Reading a minibinder's interface with a peptidylprolyl isomerase

The starting design is a 90-residue helical minibinder that rests its third helix, and the stretch just before it, against a peptidylprolyl isomerase from Diacronema lutheri. Every structure and binding outcome here is computed, not measured.

Target: MGEDTAAAAPAAEPPGGGVTHEIVRPGNGVTRPRVGSLVTVHYVGTLRSSGKTFDTSRTAGKKPISFRIGEDQVIRGCEIGVLRMSLGERALLTIPSRLGYGDAGGGGGIVPPNADLVFDVELLEIEGRSVAAIGRYEAEVRKWATTKLDAFDADDKFRAKRLREHGTRDGYAAFLDAKVREKLSAVPMHKVGGA

Starting design: MIEYFLMFLRKDYEDAEEVKREVRRYKPLIRRFLPFGLYMYLMQFFSHRYRALEAAEDGDEERRERLLEELEELRERIEKELRAYEEAQQ

Predicted structure:
């Protein structure tokens, strides 16, 4: 479950203003977008009442879409829902009409007034980094931490210094674990695309 | 109908506030008459438009050039998608 403080589904009152978030496939649980993040997703948008698809990126010949959260580039319910997801997650976002197309409807005439929506969203990239790219970065960060503990165990001068700084081997290990979490949560900003 | 939206892609603006006002005026129309994905691309296009104007006002030529390159890519994408959408309606 990817909610900040909420337990697993069903979430009766999610923190996102009425957007219900049901995980279909969990993400990495640590890398999350923020307001201002450029995200790349696949989506299928359907009317909750009928299951009729009103738009999707998954048809043949279409590519995943990218948008910047917080810039009103998609309906507000999508922004709220994606902010709760972690990289690699696929989720169903149930969006009340007030966070979708409201009493006016829209979407090229397919979405009627006051329609609740379901978005099947897969979070593929954050700031141009995919699950695979983060996986390689995660492996590097964890190897860095392992290398530091190995040096602690093998090198008397290195160990003495770290004991002065952290007290115990466990203190040093806890410091490294905290650094690993910090590095993994702080995905570096990159432009979308390039070549 | 799409010719109306294609005209947005070519319109000139004097400053970022003019772009923002036009977006607020036309957003309901774009949202009503175009699919979710095309709405998204047009909002991105307008965002790049006003940000490029802001970069010019700030004297940040590197950011301005980058935004203009991305803008041209968006323009081409939107034109292609609008024409494809029109064909699908026939």
């Amino acid at each position: 479950m990817g909610e900040d403080t909420a337990a697993a589904a069903p979430a009766a009152e999610p923190p996102g203003g009425g957007v219900t978030h049901e995980i279909v496939r969990p993400g990495n649980g640590v890398t999350r977008p923020r307001v201002g993040s450029l995200v790349t997703v696949h989506y299928v948008g359907t009317l909750r009442s009928s299951g009729k698809t009103f738009d999707t990126s998954r048809t043949a010949g279409k590519k995943p879409i990218s948008f910047r959260i917080g810039e009103d580039q998609v309906i507000r319910g999508c922004e709220i829902g994606v902010l709760r997801m972690s990289l690699g997650e696929r989720a169903l976002l149930t969006i009340p009409s007030r966070l979708g197309y409201g009493d006016a409807g829209g979407g090229g005439g397919i979405v009627p007034p006051n329609a609740d929506l379901v978005f099947d969203v897969e979070l593929l990239e954050i700031e141009g980094r995919s699950v695979a790219a983060i996986g390689r970065y995660e492996a590097e960060v964890r190897k860095w931490a392992t290398t530091k503990l190995d040096a602690f165990d093998a090198d008397d001068k290195f160990r003495a210094k770290r004991l002065r700084e952290h007290g115990t081997r466990d203190g040093y290990a806890a410091f490294l674990d905290a650094k690993v979490r910090e590095k993994l949560s702080a995905v570096p900003m990159h432009k979308v695309g390039g070549a | 109908m799409i010719e109306y939206f294609l005209m947005f892609l070519r319109k000139d603006y004097e400053d970022a506030e003019e772009v923002k006002r036009e977006v607020r005026r036309y957003k309901p129309l774009i949202r009503r008459f175009l699919p979710f994905g095309l709405y998204m691309y047009l909002m991105q296009f307008f965002s790049h438009r006003y940000r490029a104007l802001e970069a010019a006002e700030d004297g940040d030529e590197e950011r301005r050039e980058r935004l203009l390159e991305e803008l041209e890519e968006l323009r081409e994408r939107i034109e292609k998608e609008l024409r494809a959408y029109e064909e699908a309606q026939q």

The binder's F36 sits in a largely hydrophobic target pocket, and the residues following it run along the target's 71–74 loop. Binder residues 31, 32 and 34 hydrogen-bond, backbone to backbone, with the target's glycine loop at G107 and G108. Each variant is compared with the parent, the best design so far.

K27→N/F33→Y changes helix 2, where K27 forms a salt bridge with the target's D72 and F33 grazes the target's G108. Given these substitutions, the binder is predicted to bind worse. Y33 remains peripheral, while the shorter, neutral N27 hardly reaches D72. The lost charge pair is the probable cost, though the binder's Q44 also drops a hydrogen bond.

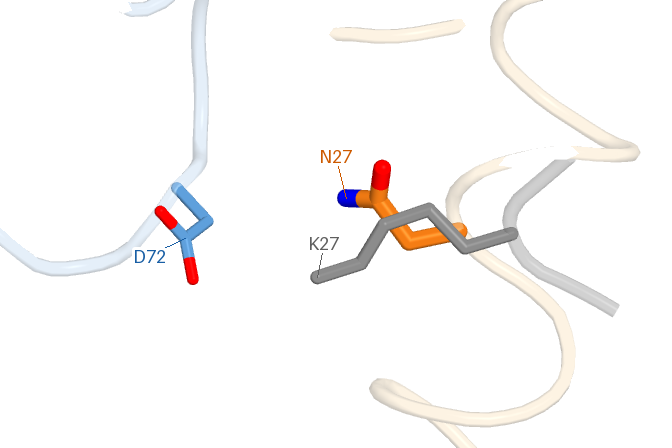
K27→N beside the target's D72, with the old side chain gray, the new one orange and target residues blue. The close-ups each come from a single predicted structure, whose polar contacts are dashed; the discussion ignores those that don't recur across predictions.

F36→H/Y39→K alters helix 3. F36 packs against the target's Y43, D55, V74, C78 and F119, while Y39 lies on target Q73 and V74 and hydrogen-bonds to the D72 backbone. This variant's predicted binding is far weaker than the parent's. No reliable pose emerges, perhaps because both replacements bring polar groups to greasy surfaces.

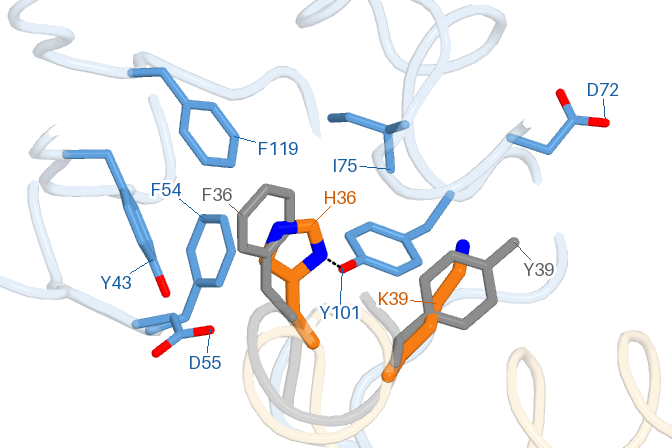
F36→H/Y39→K with target residues including Y43, D72 and F119.

F36→L/R66→N pairs the pocket residue with a helix 4 position that makes no lasting contact. As a result, predicted affinity falls sharply. L36 touches the target's F54, D55 and Y101, leaving Y43, V74, C78 and F119 behind, and N66 stays clear. Leucine is hydrophobic, but apparently cannot fill the space as a flat aromatic ring does.

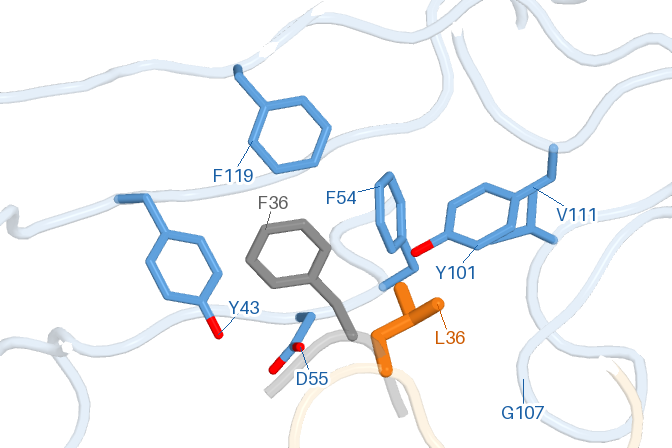
F36→L among target residues including Y43, F54, D55 and Y101.

R32→D/F36→L combines that leucine with a charge reversal at R32, whose backbone bonds to the target's G108. Modelled binding deteriorates badly, and the binder has no dependable placement. This fits a need for phenylalanine in the pocket, although D32 may contribute.

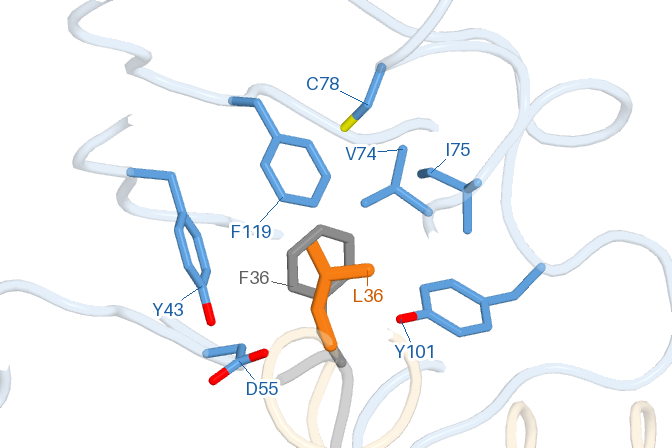
F36→L with target residues including Y43, V74, C78 and F119.

M43→E/Y85→R replaces a helix 3 methionine resting on the target's Q73 and a helix 4 tyrosine brushing its G108. For binding, the variant is predicted to be severely impaired. There is no trustworthy pose to inspect, but glutamate near the target's acidic E71 and D72 could be repelled.

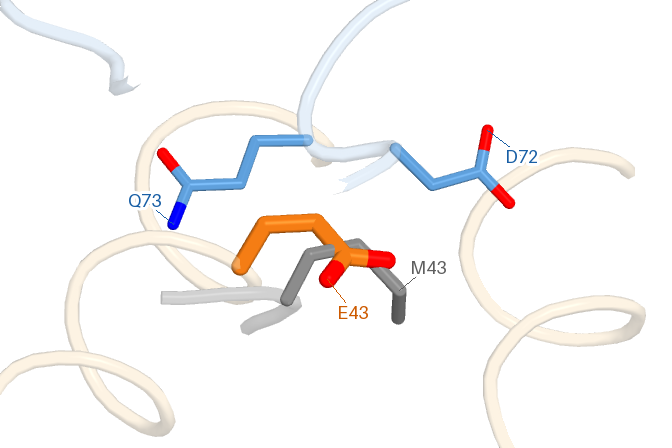
M43→E beside the target's D72 and Q73.

P35→I/E70→P changes the loop proline that skims the target's D55, G107 and G108, plus a non-contacting helix 4 glutamate. With these, the binder is expected to bind much worse. I35 packs on target F54, D55, G107 and I110, but binder residues 31, 34 and 36 lose their backbone bonds to G107, G108 and D55. The loop may need proline's rigidity, and the new proline may distort helix 4.

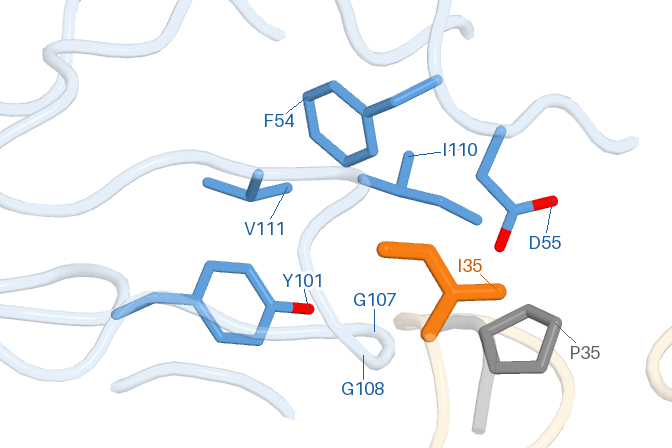
P35→I with target residues including F54, D55, G107 and I110.

In L34→F/Q44→D, the outgoing loop leucine bonds through its backbone to the target's G108, and the helix 3 glutamine hydrogen-bonds to target Q73 and the S66 backbone. Binding is computed to be far weaker than the parent's. F34 only grazes G107, the backbone bonds from binder residues 31 and 34 vanish, and D44 finds no stable partner. A displaced loop or a poorly accommodated charge could be responsible.

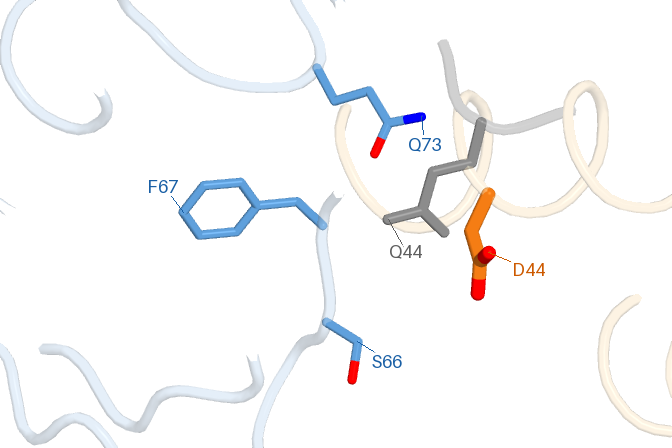
Q44→D near the target's S66, F67 and Q73.

L34→Y/M43→R revisits the leucine bonded to the target's G108 and the methionine on its Q73. Expected affinity drops steeply, with no convincing pose. Both aromatics at 34 and both charges at 43 now accompany large losses, though none was tried alone.

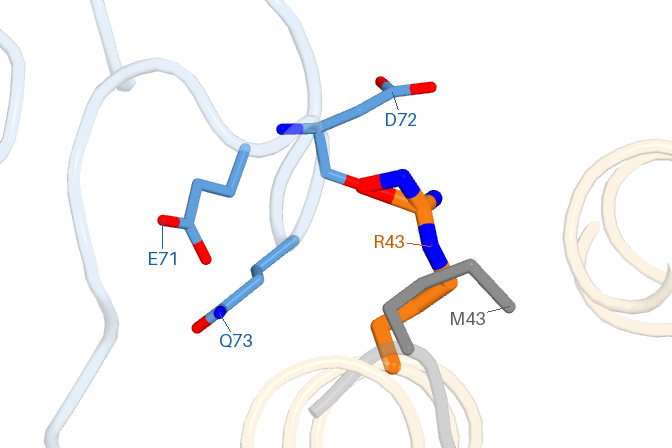
M43→R beside the target's E71, D72 and Q73.

M40→H/R51→H changes helix 3, where M40 packs on the target's I65, F67, Q73 and V74, and R51 pairs with its E71. Predicted binding declines. H40 keeps I65 and F67 and bonds to the S66 backbone, but leaves Q73 and V74, while the binder's Q44 loses its hydrogen bonds. H51 trades the salt bridge for contact with target V192. The rigid ring at 40 may fit awkwardly, though either substitution could matter.

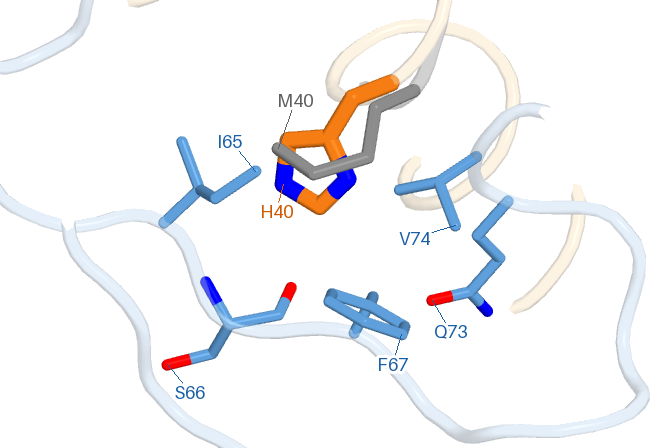
M40→H with the target's I65, S66, F67, Q73 and V74.

F33→M/P35→V replaces two residues that lightly touch the target's glycine loop. In binding terms, the variant is predicted to be worse. M33 stays marginal and V35 packs on target D55 and I110, but the backbone bonds from binder residues 31 and 34 disappear again. Extra packing at 35 seems a poor exchange for the shape proline provides.

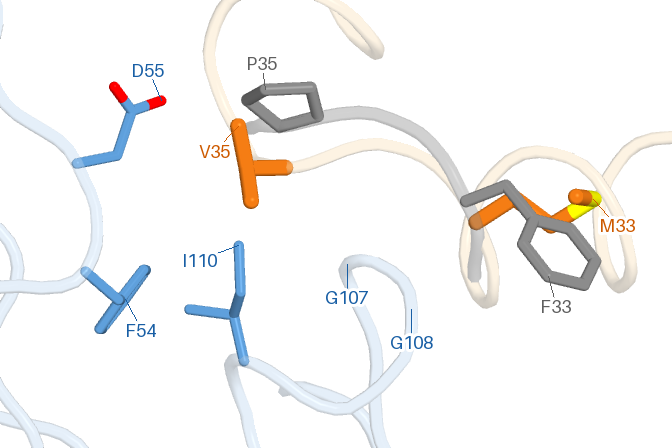
F33→M/P35→V with target residues including D55, G108 and I110.

Y39→F/Q44→V removes the helix 3 groups that hydrogen-bond to the target's Q73 and the backbones of D72 and S66. With this pair, the binder is predicted to bind better, and the variant becomes the parent. F39 and V44 both pack on Q73, and the binder's R77 now touches target K63. Burying polar groups costs them their water, so those hydrogen bonds may have earned little. The credit belongs to the pair.

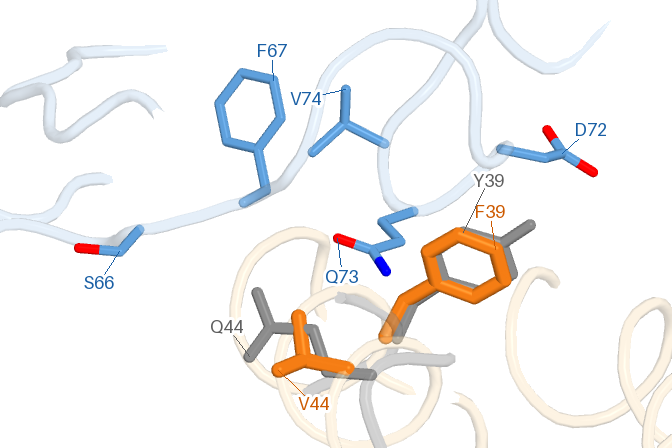
Y39→F/Q44→V with the target's S66, F67, D72, Q73 and V74.

M40→T/Y50→R changes the methionine now packed on the target's I65, F67 and V74, and a helix 3 tyrosine without steady contacts. This variant's modelled binding is stronger than the parent's, so it is carried forward. T40 keeps I65 and V74 and hydrogen-bonds to the Q73 backbone, the binder's V44 takes over F67, and R50 forms a salt bridge with target E71. A snugger fit, the added charge pair, or both may explain the gain.

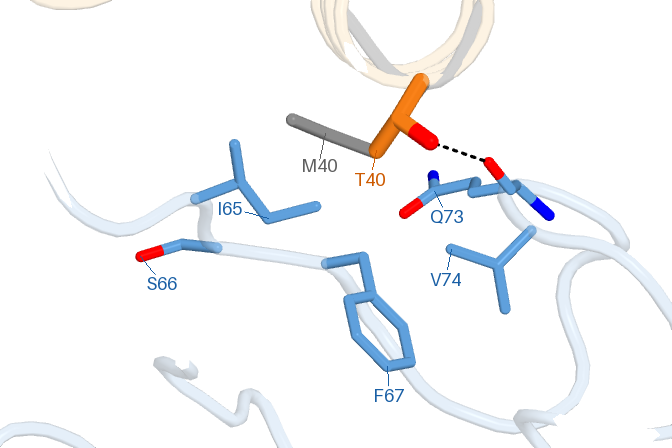
M40→T with the target's I65, S66, F67, Q73 and V74.

F8→L/L9→V trims two helix 1 residues that lie away from the target. Predicted affinity holds, and the parent stays. Neither new residue makes contact. The binder's R50 loses its salt bridge, hinting that this pairing is not essential.

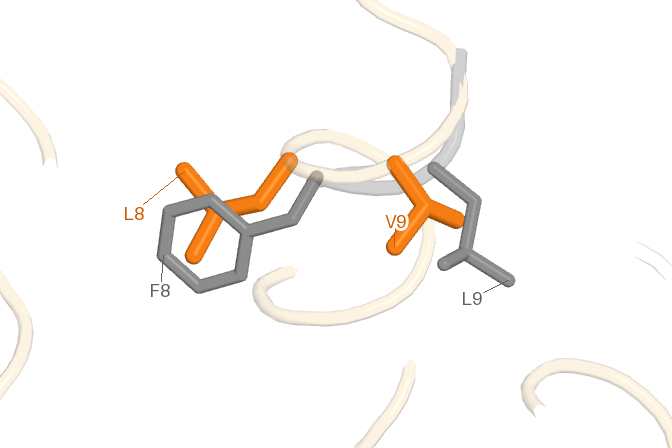
F8→L/L9→V, with no target residue close enough to draw.

F33→H/E57→R changes the ring grazing the target's G108 and a helix 3 glutamate outside the interface. Computed binding holds steady. H33 grazes G108 too and R57 finds no partner, so there is probably little at stake at either position.

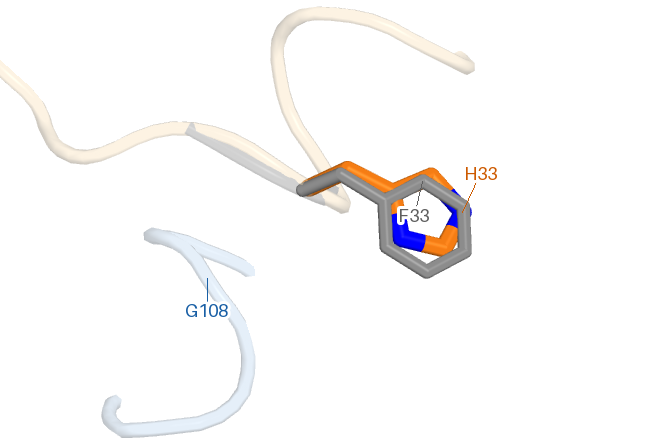
F33→H beside the target's G108.

R31→Q/F33→H repeats that histidine and replaces helix 2's R31, which packs on the target's Y101 and bonds to the G107 backbone. As for binding, the variant is predicted to be essentially unchanged. Q31 preserves both contacts, suggesting that neither needs a positive charge.

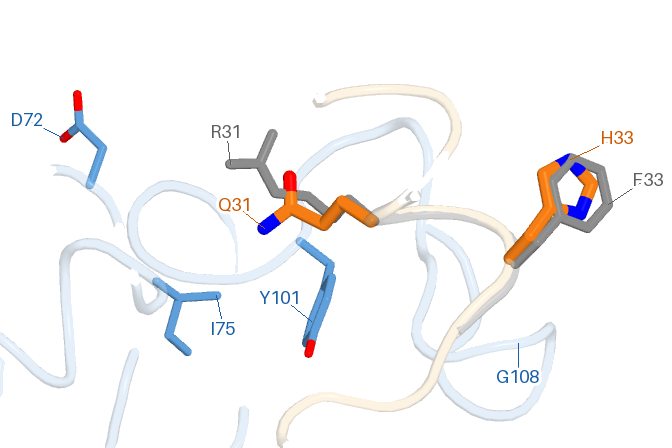
R31→Q/F33→H with the target's D72, I75, Y101 and G108.

R51→M/L67→I replaces an arginine that pairs with the target's E71 but crowds the like-charged target R68, along with a non-contacting helix 4 leucine. So altered, the binder is expected to bind about the same. Both new residues pack on target V192. That contact and the relieved repulsion may offset the lost salt bridge.

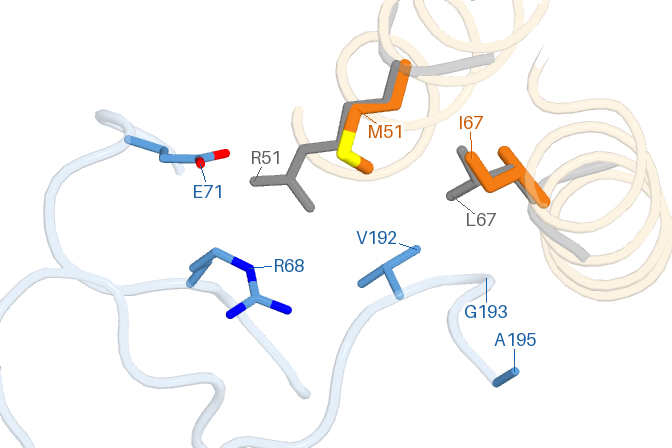
R51→M/L67→I with target residues including R68, E71 and V192.

R31→E/Y85→F reverses the charge resting on the target's Y101 and removes a hydroxyl near its G108. Predicted binding is on par with the parent's. E31 retains the Y101 packing and G107 backbone bond, and F85 still just brushes G108. Position 31 appears to work through its backbone and the carbon stem of its side chain.

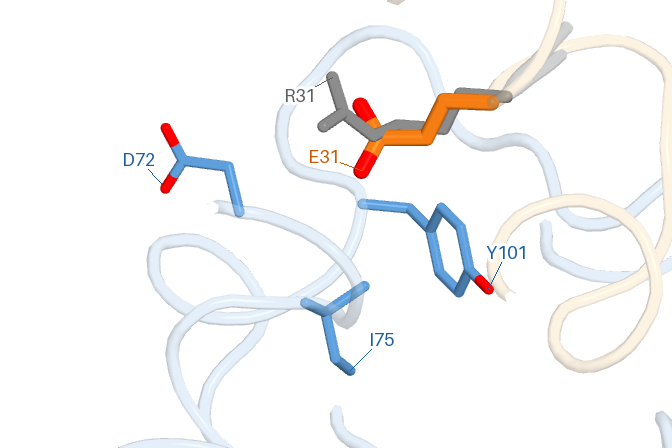
R31→E with the target's D72, I75 and Y101.

The best design overall carries Y39→F/M40→T/Q44→V/Y50→R. Its interface is modelled with confidence, and it is predicted to bind far better than the start.

Final design: MIEYFLMFLRKDYEDAEEVKREVRRYKPLIRRFLPFGLFTYLMVFFSHRRRALEAAEDGDEERRERLLEELEELRERIEKELRAYEEAQQ

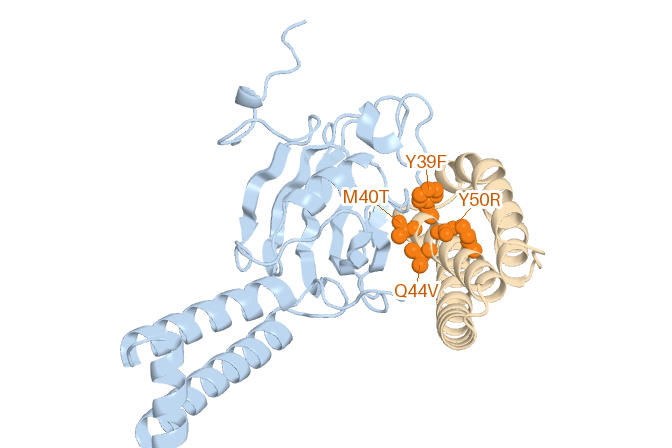
The final complex, with the target pale blue, the binder pale orange and side chains that differ from the start as orange spheres.

For this target, the predictions favor phenylalanine at binder position 36, filling the pocket around the target's Y43, V74, C78 and F119. They favor keeping the binder's L34 and P35, which seem to position the backbone against the target's glycine loop. Along helix 3, they prefer uncharged side chains: F39 and M43 on the target's Q73, a compact T40 against its I65 and V74, and V44 on its F67.

At the acidic edge, the predictions favor lysine at binder position 27 for the target's D72. The arginines at 50 and 51 complement the target's E71, although either salt bridge looks individually dispensable, and binder positions 31 and 33 appear tolerant. The changes to avoid, all seen in paired substitutions, are histidine or leucine at 36, aromatics at 34, replacing proline at 35, histidine at 40, and charges at 39, 43 or 44.